# Nanobody mutations against an ACT domain-containing protein

The target was an ACT domain-containing protein from Parapontixanthobacter aurantiacus. The surface covered by the nanobody combined helices bearing charged side chains with a largely nonpolar patch of strands and loops.

Target: MIAEMAPVLSRTHYVFAETKDDRLLTRAFDQAFAVIREDEATTLVLPIVGAGKLGIDTKELVEFARIILSVHSDLEGVGLTAAVSTELARCGIACNVIAASRHDHIFVPACAAEEAVERLEQLAKDWGRD

Starting nanobody: EVQLVESGGGLVQPGGSLRLSCVGSGRNFDDYAVGWYRQAPGQEPEFLARIMIDGDTRYADSVKGRFTISRDLAKSTVYLQMDYLKPEDTAVYYCNARSYSNYTPAWGQGTQVTVSS

Predicted structure:
């Protein structure tokens, strides 16, 4: 599982934008990577270029890179998400994880993306040597 | 929020040594991974070294064996010992602190290192 992960860095950068505006939600739906409804507001995970075209002010928003883990996640199992998050935390890299049915998607600040990928690749190698 | 101040830069001859200091202010400095970067005019910033939250260290290949990162948590200070300096080490050196709890790292203002005859 950990030894078999193959982190892939997406070329797209993203923002996490919050809105209560139903018209914006409708306009954003087809380009959103994720739409997360909460009682207080809805989070849109959007390509940063697409957010700008929708009129969202991205100036104060964190620019994220997305790292795709190629191995199937097992949402009931111990471990891949925890191992990944722990390694990134040890390196001082904040992350946001969207655990989807086929892949985990790891969002890290764009400025840390190359190092994050390197650390996850090393984690996979070290695990595979056991 | 942590704030960082670098010091210890200056002019040094090739083959010489310098020790840079990065002093952090704010609570919980030990919750940060602290790194050193450098930037020469017209160049992209270059990662040099990082000391992780657990104290483990990482070095760029370009400086491995010549530079040593260390910390003194009681003084909220991270050091970069730079030995066998070369003219190509000339740059502004920045420290940066980052934590898993904040997506935006803190940066110092930089200290100039010049290696010249």

All structures and effects here were predicted, and none was measured. Numbering runs sequentially along each chain, without an antibody scheme.

Initially, the binder's CDR2 loop formed salt bridges with target R90, E115 and E118. CDR3 also reached target E115 and covered the G92–A94 loop and nearby F64 and P109. Each variant carried binder mutations made on the working design, the best so far.

## D54→R and Y103→F

The D54→R, Y103→F variant was predicted to engage the target far less strongly than the starting design. Binder D54 had paired with target R90, so reversing its charge probably introduced repulsion. Y103 also lost its hydroxyl, and no reliable binding arrangement emerged to separate the effects.

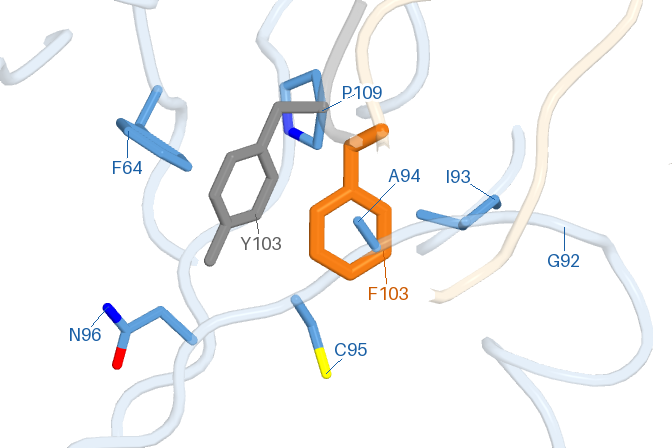
Y103→F is overlaid on the earlier pose near target F64, A94 and P109, with the old side chain gray, the new orange and target residues blue. The close-ups each come from a single predicted structure, whose polar contacts are dashed; the text counts only contacts that most of the models share.

## D54→W, D56→W and P105→I

With D54→W, D56→W and P105→I, predicted binding strength shrank sharply. Bulky, neutral tryptophans could not reproduce the aspartates' salt bridges to target R90, a plausible cause. The binder also lost the proline resting against target C111.

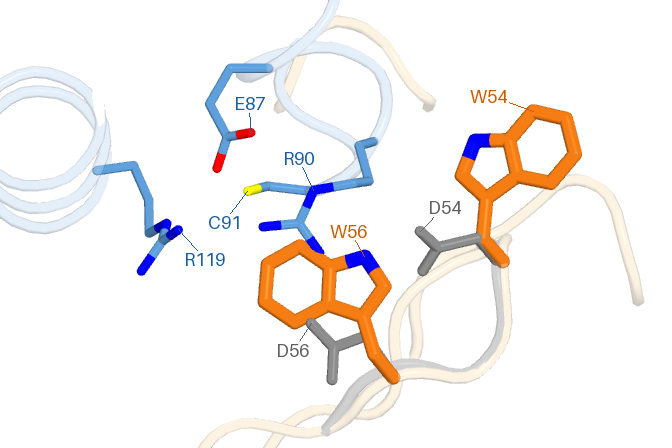
D54→W and D56→W are overlaid on the earlier pose near target R90 and C91.

## A33→M and R58→P

The A33→M, R58→P variant's affinity was estimated to be far below the working design's. Binder A33, in CDR1, had only grazed target C91 and G92, and methionine may have crowded them. Proline removed the charge pairing with target E115 and E118 and may have distorted the backbone.

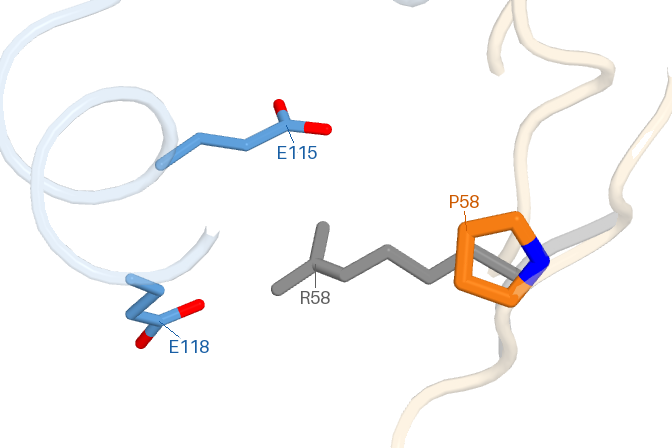
R58→P is overlaid on the earlier pose beside target E115 and E118.

## R98→Y, S99→T and Y100→H

The R98→Y, S99→T, Y100→H variant engaged the target much less strongly in the prediction. These CDR3 positions had supplied a salt bridge to target E115, a backbone hydrogen bond to G92 and contact with A89, respectively. Losing the arginine's charge may have mattered, but the new contacts were uncertain.

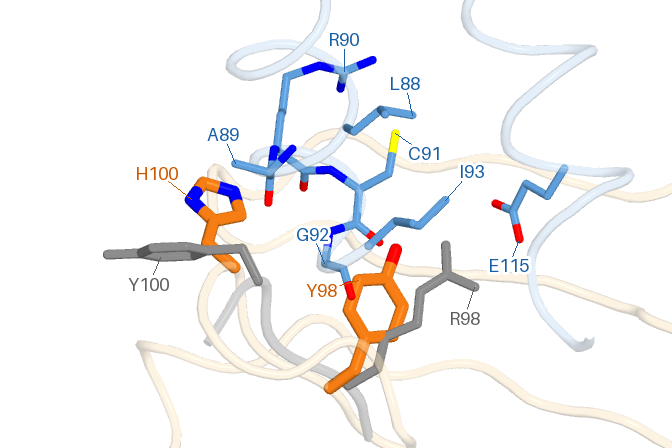
R98→Y and Y100→H are shown on the earlier pose with target A89, G92 and E115.

## I53→W, D56→Q and Y103→I

For I53→W, D56→Q and Y103→I, computed binding weakened greatly. Target R90 had formed a backbone hydrogen bond with binder I53 and a salt bridge with D56, which neutral glutamine could not retain. Isoleucine may also have covered the nonpolar patch less well than tyrosine.

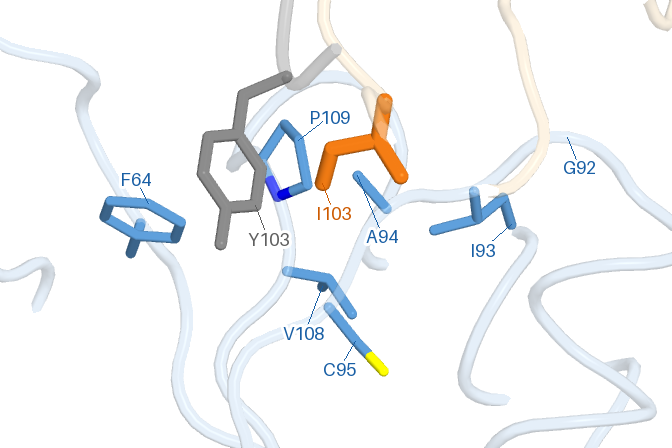
Y103→I is shown on the earlier pose near target F64, A94 and P109.

## R50→L, D54→Y and Y100→I

Estimated affinity after R50→L, D54→Y and Y100→I was much lower than the working design's. The binder gave up charges paired with target E115 and R90, plus the ring against A89. Any of these losses could have contributed.

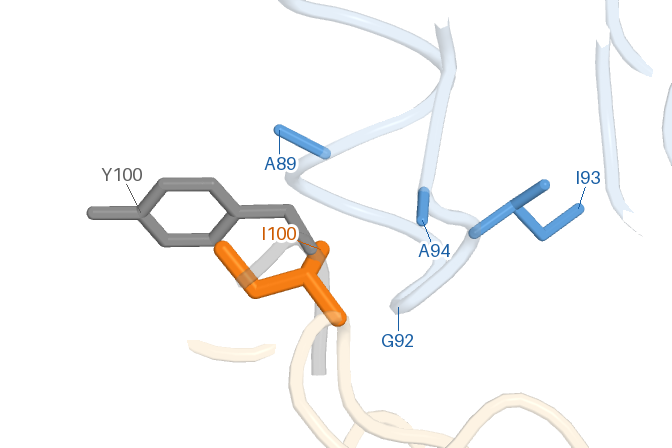
Y100→I appears with target A89 and G92.

## A33→D and Y100→K

The A33→D, Y100→K variant was expected to engage the target far more weakly. Aspartate near target C91 and lysine near A89 may have put charges where they lacked partners, although the complex could not be modelled reliably.

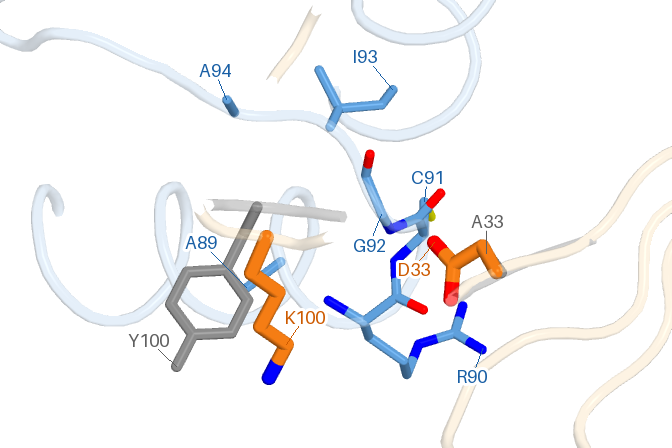
Y100→K and A33→D are overlaid on the earlier pose near target A89, C91 and G92.

## M52→L and R58→Y

With M52→L and R58→Y, predicted binding strength grew, and this variant became the working design. Binder L52 kept methionine's contact with target C91 and added R90. Y58 traded the arginine's salt bridges to target E115 and E118 for a hydrogen bond to E115, while lying against E115 and R119. A neutral ring may suit this helix of mixed charges better than arginine, but neither CDR2 mutation was tested alone.

Elsewhere, binder A33, R50 and R98 gained close contact with target C91, E115 and A112, respectively. Binder R98 lost its hydrogen bond to the target C91 backbone and its contact with I93, while binder Y103 lost target C95.

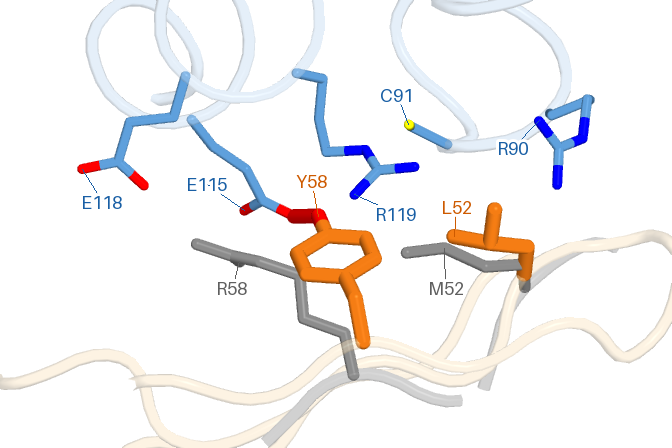
R58→Y and M52→L appear with target R90, C91, E115 and R119.

## R50→W and D54→Y

The R50→W, D54→Y variant's affinity was estimated to be far below that of the new working design. Both original residues had formed salt bridges, to target E115 and R90 respectively, and aromatic bulk apparently could not compensate.

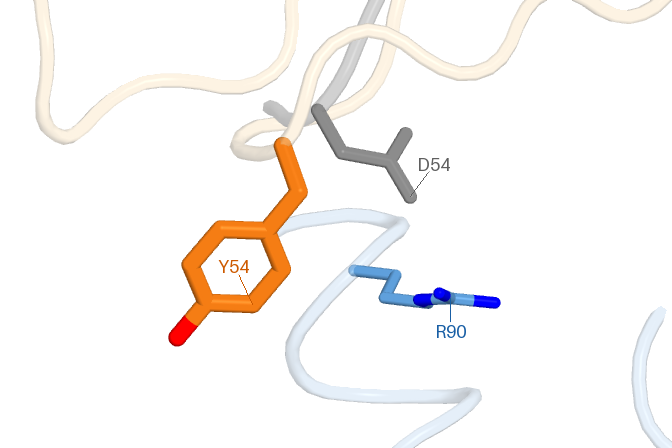
D54→Y appears beside target R90.

## Y58→G, S99→V and Y100→K

The Y58→G, S99→V, Y100→K variant was predicted to engage the target much less strongly. Binder S99 had by now only skimmed target G92 and A94. Removing the tyrosines, one against target E115 and R119 and the other against A89, seemed the likelier cost.

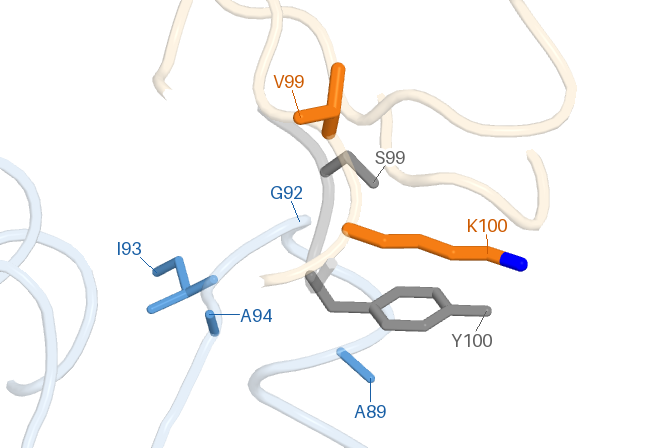
Y100→K and S99→V are shown on the earlier pose with target A89, G92 and A94.

## I53→Q, D54→M and Y100→V

For I53→Q, D54→M and Y100→V, modelled binding strength fell steeply. Glutamine could in principle keep the backbone hydrogen bond to target R90, but methionine could not keep the salt bridge. Valine may have been too short to reach target A89.

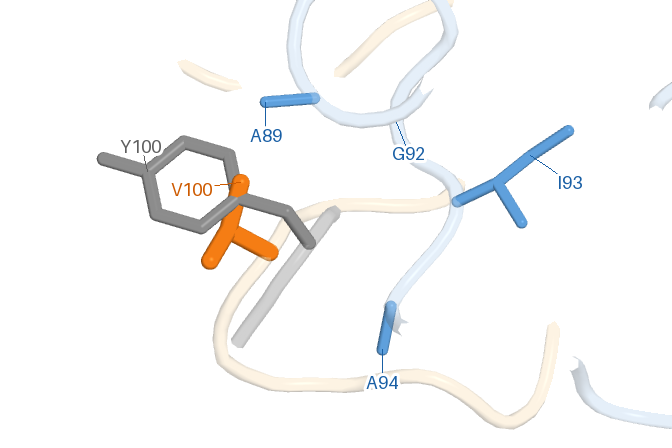
Y100→V is overlaid on the earlier pose near target A89 and G92.

## L52→E, D54→P and Y103→L

Estimated affinity with L52→E, D54→P and Y103→L was far lower than the working design's. Glutamate replaced a nonpolar contact with target R90 and C91, proline removed a salt bridge to R90, and leucine replaced the ring against target F64. Without a dependable structure, their contributions remained unclear.

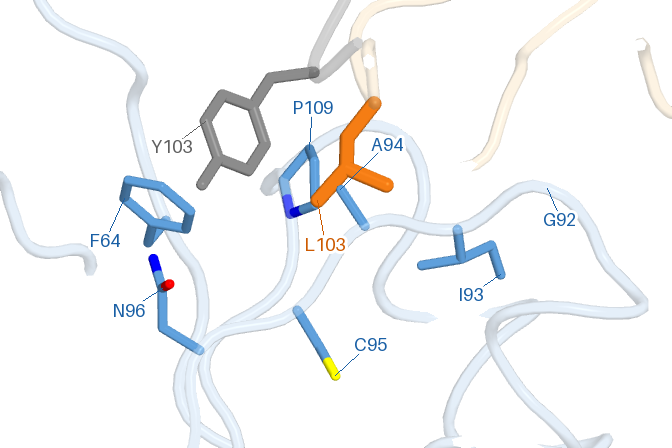
Y103→L is shown on the earlier pose with target F64, A94 and P109.

## R50→K and D54→F

The R50→K, D54→F variant engaged the target far less strongly in the prediction. Lysine preserved the charge facing target E115, though not arginine's hydrogen-bonding geometry. Phenylalanine could not form a salt bridge with target R90, which alone might explain the decline.

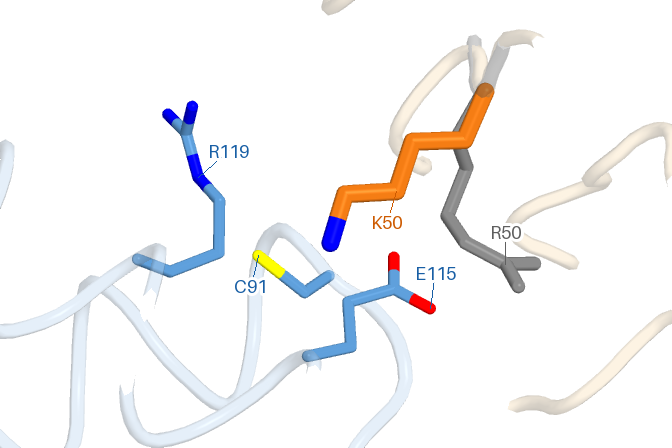
R50→K appears with target C91, E115 and R119.

## I53→A, S99→Y and N102→E

With I53→A, S99→Y and N102→E, predicted binding strengthened, and all three mutations joined the working design. Binder position 53 lost its backbone hydrogen bond to target R90 and kept no stable contact. In CDR3, Y99 only brushed target G92 and E102 only brushed target A94, much like their predecessors.

Binder Y58 gained contact with target C91, while binder R50, D54 and P105 lost close packing against target E115, R90 and C111, respectively. These contacts did not readily explain the improvement.

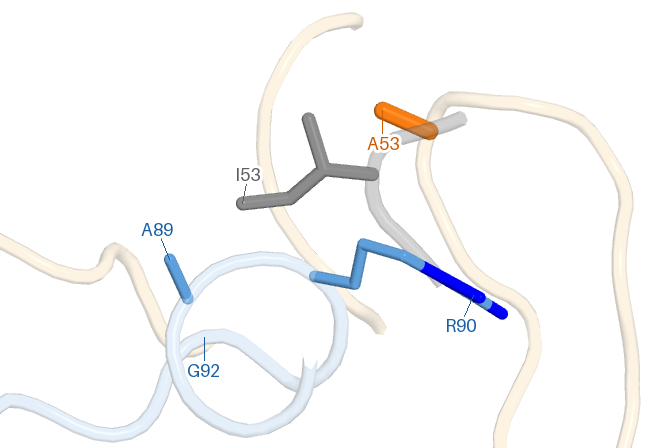
I53→A appears with target A89, R90 and G92.

## L52→E and Y103→N

The L52→E, Y103→N variant's affinity was estimated to be much lower than the updated working design's. Binder L52 had rested against target R90, and binder Y103 against target V62, F64, A94 and P109. The polar replacements probably offered poorer packing.

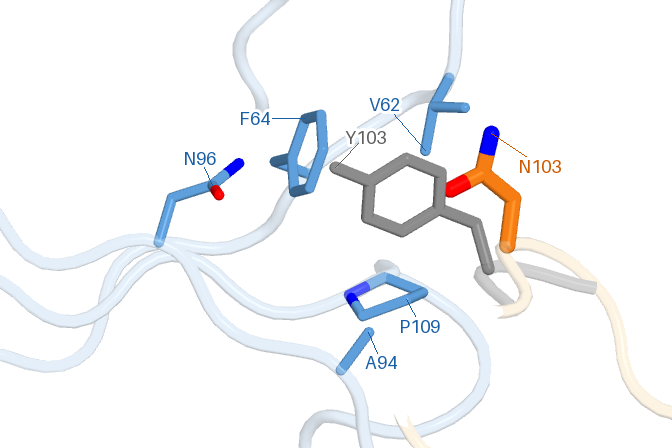
Y103→N is overlaid on the earlier pose near target V62, F64, A94 and P109.

## Y58→S and Y100→L

The Y58→S, Y100→L variant was predicted to engage the target far less strongly. Serine retained a hydroxyl but probably lacked the reach to span target C91, E115 and R119. Leucine may also have fitted target A89 less well than tyrosine.

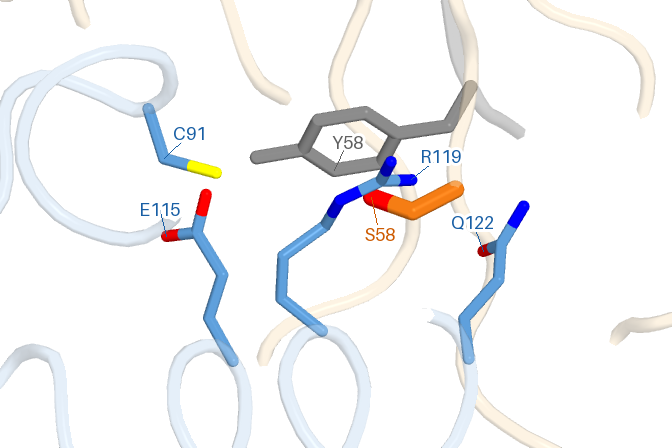
Y58→S appears with target C91, E115 and R119.

## The resulting design and the target's preferences

The best design carried M52→L, I53→A, R58→Y, S99→Y and N102→E. It was predicted to bind far better than the starting nanobody, with moderate confidence in its interface.

Final nanobody: EVQLVESGGGLVQPGGSLRLSCVGSGRNFDDYAVGWYRQAPGQEPEFLARILADGDTYYADSVKGRFTISRDLAKSTVYLQMDYLKPEDTAVYYCNARYYSEYTPAWGQGTQVTVSS

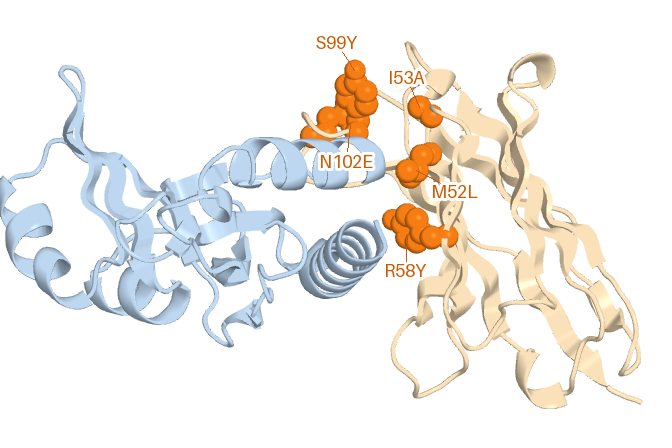
The final complex shows the target in pale blue, the binder in pale orange and the mutated side chains as orange spheres.

Mutations always came in groups, and none of the rejected variants gave reliable contacts, so preferences at single positions remained inferences.

The predictions favored complementary charges on the helices: binder D54 and D56 facing target R90, and binder R50 and R98 facing target E115. That glutamate also accepted hydrogen bonds from binder Y58 and framework Y37, and touched framework F47. For packing, they favored a small binder A33 against target C91, nonpolar L52 against target R90, and tyrosines at 58, 100 and 103 against the target's E115 helix, A89 and nonpolar patch, respectively.

Binder positions 53, 99 and 102 left some room for change. The predictions argued against replacing the charged partners at 50, 54, 56 and 98, adding acidic side chains at 33 or 52, or shrinking the tyrosines at 58, 100 and 103.